# A nanobody against a Desulfurobacterium receiver domain

The target is the cyclic-phosphate processing Receiver domain-containing protein from Desulfurobacterium.

Target sequence: MKLFLDDIHFPPKGFKLIRTVNQLKDFVKKYEDKIEILDLDYDMGMNSVDGGNGIDFLKWLEEAVFTGKLKLNKNLRIVCHSSNTEKRMEMEEIAAGIIAFLRSQK

Starting nanobody (VHH), numbered sequentially along the chain: QVQLVESGGGLVQAGGSLRLSCVVSGSVPKYYTFGWYRQAPGKQRELVAAINSRDITAYVDSVKGRFTISKDNAKKTVYLQMNSLKPEDTADYFCNLQQFSAVITEVWGQGTQVTVSS

Structure prediction before any mutation:
């Protein structure tokens, strides 16, 4: 399953569109290791009232994975597609930490 | 360059305690994960505990409730408090740093031996 978080843009072919961070959390909790790709925007605009921006999702995911509340696919890919370079790089650094931790597990 | 030096290993009776220290030299970026790994003879190295730059911790199931990872930023030191030690905890323990910046890098310490006798 490939998920695309964005408040206004349409996803690439084969992706399921998610319009808020809280909705993305619900999908990730439901499908867990069946998720293959997370493609994330930072700026959720007015939709940020429902769970914040893309970085807030990554901070939540980081805690869920580290504490063992979620069992994600070790081959999970996290891609960030924000035009805000500083926020995109910060998200990419958090995402790299999540992926490195998933791969350090048995 | 970042360097890691472990200390605090030794011989201890089952049920005893040890505290491992990992002293960090050099500059550490804003995003990182410190880990304690262990390797018993003939086995692969395994993650025991991790703490990241946001103070989120993780533990392998076999040590939950017995081991605690922590850091002291002022002393540039990462700790592993090991309580209720078991013979199966016998291993070389290694400090690890993963740095998440423009270049993702990994640094290992030299290791410290922990031996738990029955």

All structures and changes in binding described here are computed, not measured.

## CDR3 and CDR2 against the target's helices

F100→Y in the binder is predicted to weaken binding greatly. In the starting design, this CDR3 phenylalanine lies against the target's E93, A96, G97 and A100, whereas the mutant cannot be placed on the target with confidence. A patch made largely of alanine and glycine probably offers the added hydroxyl little to make up for leaving water. The starting design remains the incumbent.

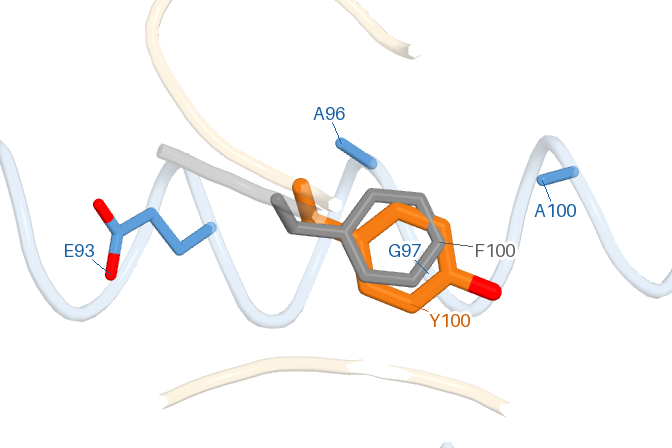
Binder F100→Y beside target E93, A96, G97 and A100, with the old side chain gray, the new one orange and target residues blue. These views use one predicted model apiece and draw its polar contacts as dashes; a bond that most other predictions lack is treated as absent in the text.

The mutant carrying I56→V and S101→E, modelled with the target, seems a much weaker binder. In CDR2, the shorter valine keeps the target's E62 and F66 but lets go of E63, while position 101 in CDR3 trades a faint contact with target E93 for one with M89. The pose shifts: binder K30 and Y31 engage target E86, Y31 loses its hydrogen bond to target E90, and binder T33 and L47 leave target F66 and F101, respectively. The new polar contacts may not repay the lost packing, though neither edit can be blamed alone.

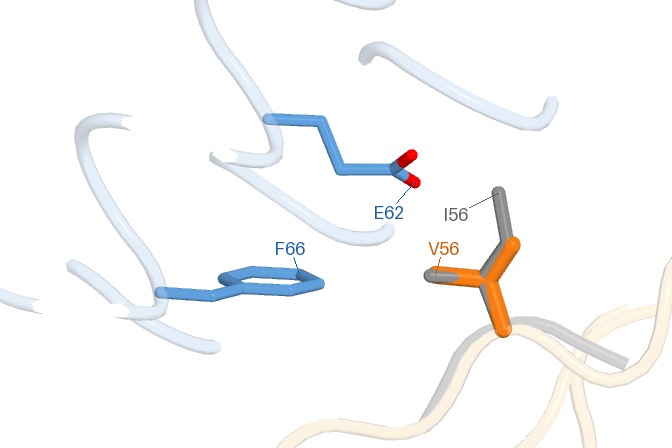
Binder I56→V near target E62 and F66, with the old binder laid onto the new pose.

T57→S with A58→I, both in CDR2, registers as making little difference to predicted affinity. Binder T57 only grazes the target's F66 and T67, and serine has no lasting contact. Isoleucine at 58 keeps alanine's contacts with target F66 and F101 and adds A100, in a different pose. The extra nonpolar contact brings the pair no clear benefit, and the incumbent stays.

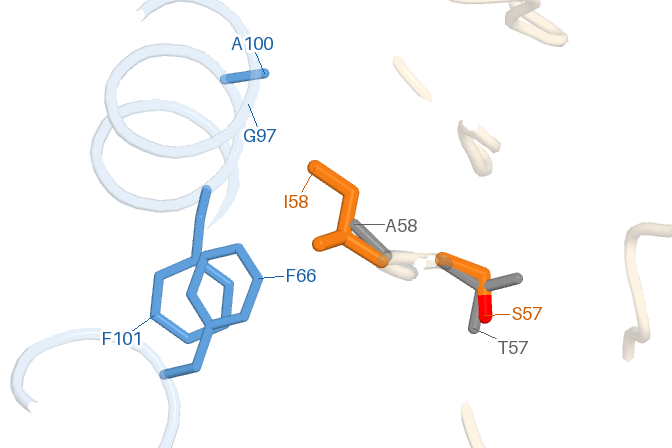
Binder A58→I and T57→S near target F66, G97, A100 and F101, with the old binder laid onto the new pose.

T33→Q in CDR1 with A102→L in CDR3 probably gives a far worse binder, according to the prediction. Binder T33 rests on the target's F66, whereas glutamine hydrogen-bonds to the backbone of target G97. Leucine at 102 brushes target T85 and M89, where alanine had no steady partner. Again the pose shifts, with binder K30 and Y31 meeting target E86 and the bond to target E90 lost, and binder N52 parts from target E62 and F66. One new backbone bond seems poor compensation for this rearrangement, whichever edit causes it.

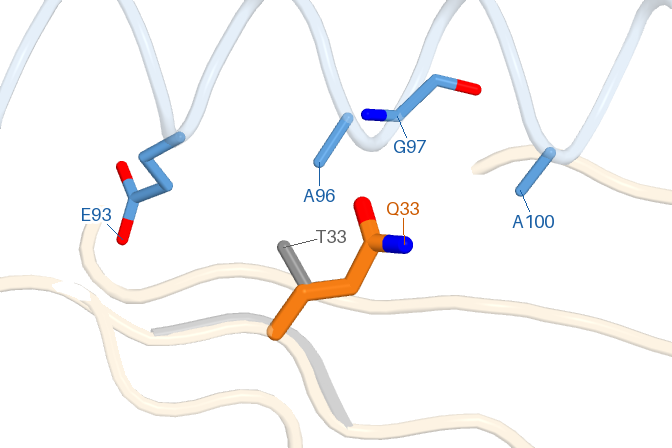
Binder T33→Q near target E93, A96, G97 and A100, with the old binder laid onto the new pose.

For the binder in the modelled complex, S101→G is an affinity-neutral change. Serine and glycine alike only skim the target's E93, which suggests that this side chain contributes little. Binder Y31 loses its hydrogen bond to target E90 and binder T33 its contact with target F66, without evident cost, so those losses alone need not explain a setback elsewhere. The edit is not kept.

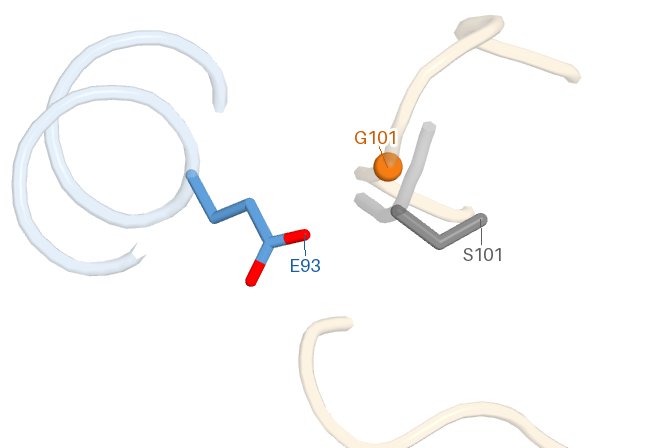
Binder S101→G beside target E93.

## CDR2 and the target's E62

R54→D is expected to make the nanobody bind far worse. The CDR2 arginine forms a salt bridge with the target's E62, and with aspartate no reliable arrangement of the complex emerges. The likely reason is that the edit both removes the bridge and brings a negative charge toward an acidic surface.

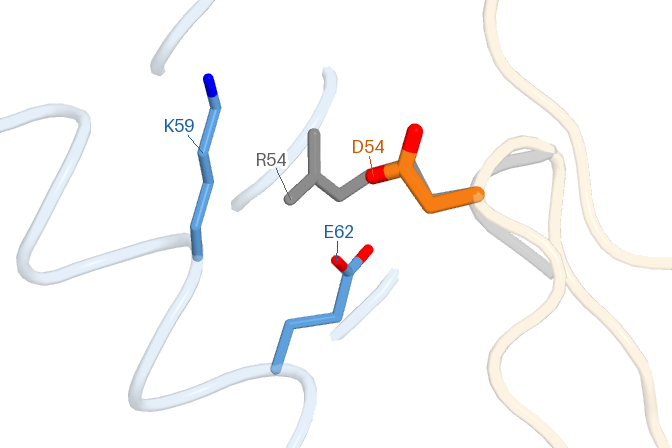
Binder R54→D near target K59 and E62, with the mutant laid onto the incumbent's pose.

N52→H in the binder sharply weakens predicted binding. The asparagine does two jobs, hydrogen-bonding to the target's E62 while lying against its F66. The histidine mutant has no dependable placement. Histidine can also donate a hydrogen bond, but its larger ring may be unable to do so in the same space.

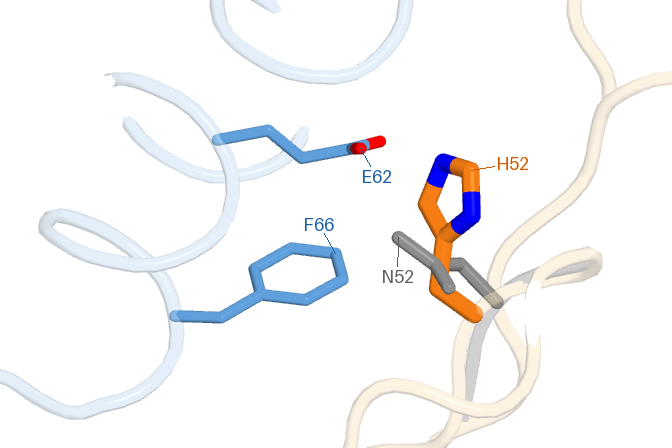
Binder N52→H beside target E62 and F66.

The N52→I mutant, modelled with the target, appears to be a much weaker binder. Its position on the target is likewise uncertain. Isoleucine could in principle cover target F66, but its side chain cannot hydrogen-bond to target E62. Together, the two replacements suggest that this site needs both the compact shape and the polar amide of asparagine.

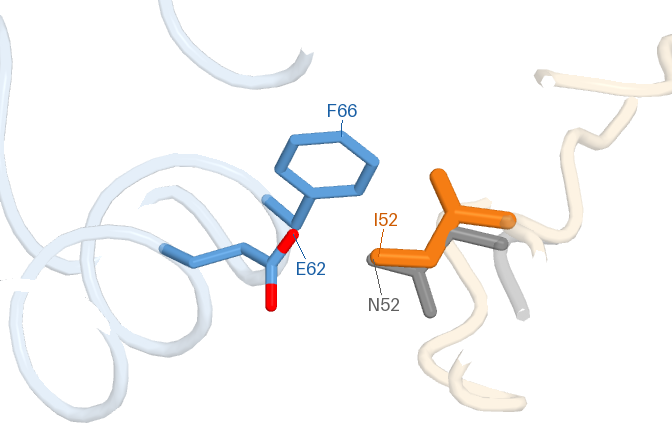
Binder N52→I beside target E62 and F66.

## CDR1 and the target's F66 and F101

T33→L with A102→P is flagged for a large predicted loss of affinity. Leucine extends threonine's contact with target F66 to A100 and F101, while binder position 102 stays free of steady contacts. Binder A50 gains contact with target F101 and binder S101 a hydrogen bond to target E93, but binder Y31 and I56 lose their links to target E90 and E63, respectively. These exchanges do not explain so large a loss. Leucine's shape or proline's constraint on CDR3 could be responsible.

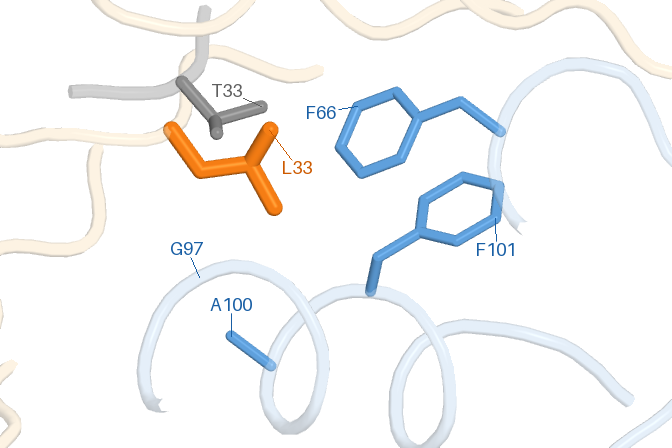
Binder T33→L among target F66, G97, A100 and F101.

P29→S with T33→I, both in CDR1, is computed to give a better binder. Position 29 has no steady contact before or after. Isoleucine at 33 keeps the target's F66 and adds G97 and F101, and binder R54 gains a hydrogen bond to the backbone of target K59. Isoleucine branches at the beta carbon as threonine does, so it plausibly adds nonpolar surface while preserving the fit, although serine may also help by relaxing the loop. Both edits are carried forward in the new incumbent.

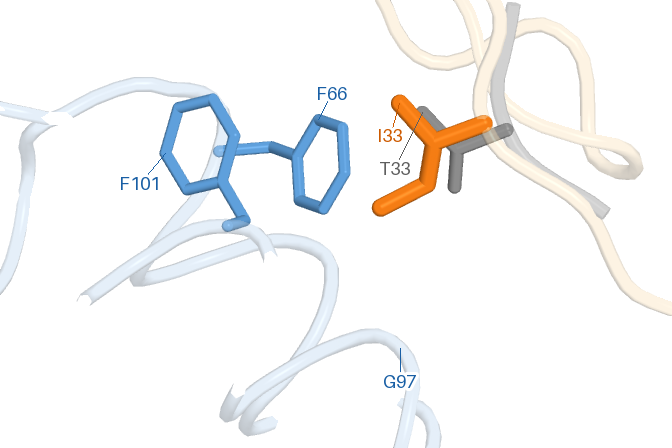
Binder T33→I among target F66, G97 and F101.

Against this incumbent, I33→Y is a strongly affinity-reducing change in the modelled complex. Tyrosine still meets the target's F66 and F101 but exchanges G97 for A100, and binder I104 comes to rest on target A96. Leucine at 33 reached the same target residues as tyrosine. A close fit over target G97, where the lack of a side chain exposes the helix backbone, may matter more than bulk.

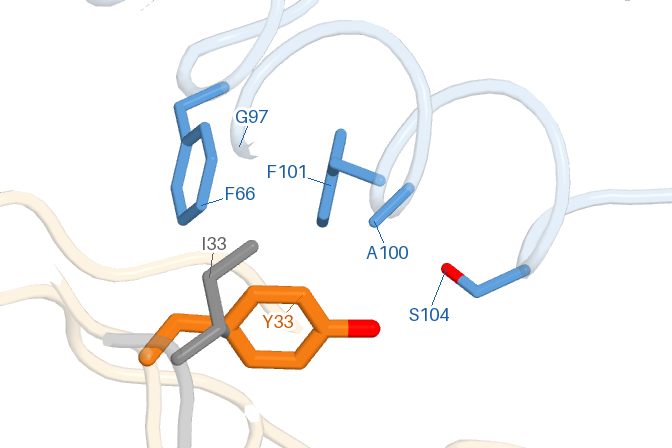
Binder I33→Y among target F66, G97, A100, F101 and S104.

## The acidic flanks and the nonpolar centre

Y31→Q with R54→A is predicted to make the nanobody bind far worse. In the incumbent, Y31 hydrogen-bonds to target E90 and lies along E90, E93 and I94; glutamine retains only E93. Alanine at 54 gives up the salt bridge to target E62, which it now scarcely reaches, and all contact with target K59. A salt bridge gained between the binder's framework E46 and target K106 does not make up the difference. Both edits remove contacts, so their shares of the loss are unknown.

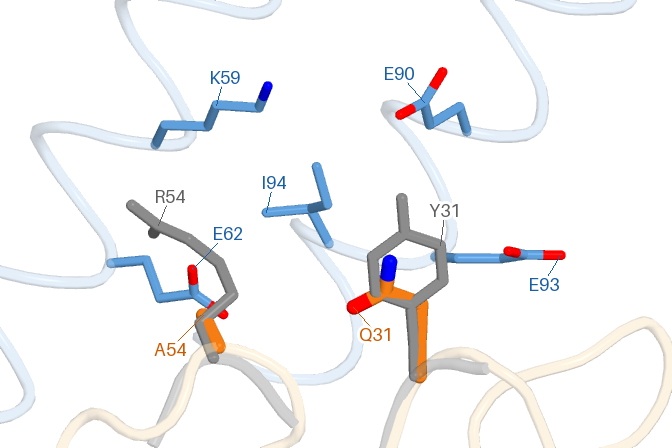
Binder Y31→Q and R54→A with target K59, E62, E90, E93 and I94.

A50→P and T57→Q in the binder's CDR2 together weaken computed binding severely. Both original residues only graze target F66, A50 also brushing target F101, yet the mutant yields no trustworthy pose. Such light contacts do not account for the result. Proline, which restricts the backbone and lacks an amide hydrogen, might distort the strand leading into the loop.

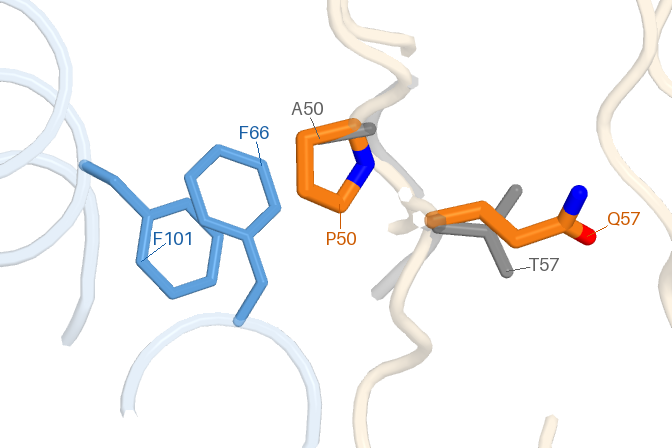
Binder A50→P and T57→Q near target F66 and F101, with the mutant laid onto the incumbent's pose.

Modelled with the target, the R54→F mutant seems a far weaker binder. Arginine pairs with target E62, leans on target K59 and hydrogen-bonds to its backbone; with phenylalanine the complex is not confidently placed. The ring supplies neither charge nor a hydrogen-bond donor, so size alone appears insufficient here.

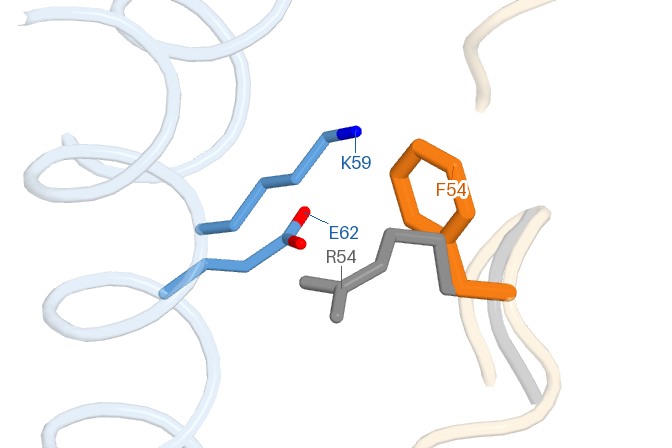
Binder R54→F near target K59 and E62, with the mutant laid onto the incumbent's pose.

A50→M with R54→E signals a steep loss of predicted affinity, and no credible pose is found. Methionine may crowd the target's F66 and F101, which alanine only skims, while glutamate would face a like charge at target E62. The edits are not separated, but the result agrees with every other replacement of binder R54.

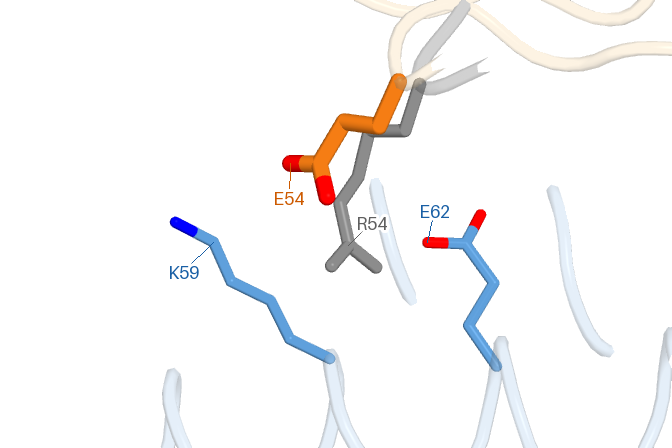
Binder R54→E near target K59 and E62.

F100→M probably makes a much worse binder, by the computation. Methionine still covers the target's A96, G97 and A100 but loses E93. Elsewhere, binder Y31 no longer lies against target E90 and I94, and binder R54 loses its bond to the backbone of target K59. A flexible chain may seat the binder less well than a flat ring. Taken with the tyrosine mutant, this suggests a preference for an aromatic ring without a polar tip.

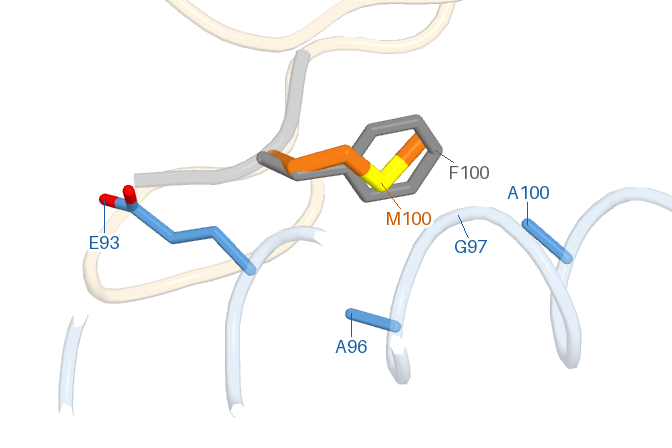
Binder F100→M beside target E93, A96, G97 and A100.

In the modelled complex, Y31→R is an affinity-enhancing change. Arginine keeps the CDR1 tyrosine's packing along the target's E90, E93 and I94, and replaces the hydrogen bond to E90 with salt bridges to both glutamates. Its aliphatic stem probably stands in for the ring while its positive tip complements the acidic patch. The edit is kept.

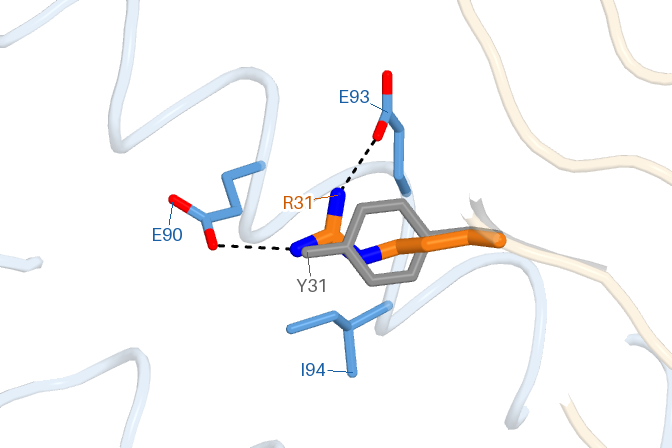
Binder Y31→R beside target E90, E93 and I94.

## The whole interface

The best design carries P29→S, Y31→R and T33→I. It is predicted to bind far better than the starting nanobody, and its interface is modelled with confidence.

Final sequence: QVQLVESGGGLVQAGGSLRLSCVVSGSVSKRYIFGWYRQAPGKQRELVAAINSRDITAYVDSVKGRFTISKDNAKKTVYLQMNSLKPEDTADYFCNLQQFSAVITEVWGQGTQVTVSS

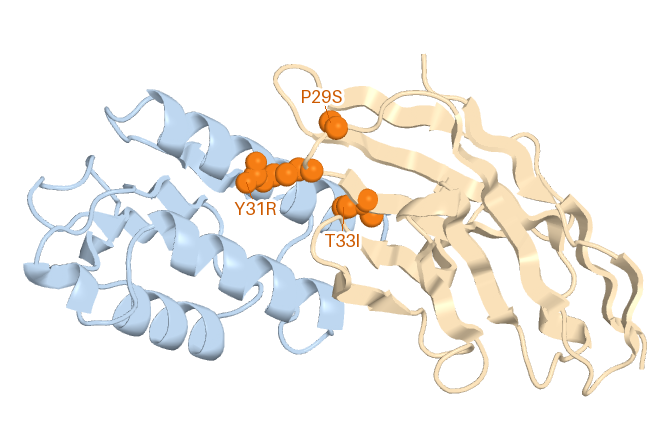
The final complex, with the target pale blue, the binder pale orange and the side chains that differ from the start as orange spheres.

The predictions favor a binder that covers the target's nonpolar centre and meets each acidic flank with a positive charge. On the flanks, that means arginine at binder position 31 for target E90 and E93, and arginine at 54 for target E62, supported by asparagine at 52. In the centre, they favor phenylalanine at binder position 100 over target A96, G97 and A100, and a beta-branched nonpolar residue at 33 against target F66 and G97, although isoleucine's gain there is seen only together with serine at 29. Binder L47, I56 and A58 complete the cover of target F66 and F101, and binder E46 pairs with target K106.

The predictions disfavor an acidic or uncharged replacement at binder position 54, histidine or isoleucine at 52, tyrosine at 33, and a hydroxyl or flexible chain at 100. Prolines at 50 and 102 are suspect, but appear only alongside other edits. Added contact is not enough by itself: the favored side chains improve the match in charge or shape while keeping the packing already in place.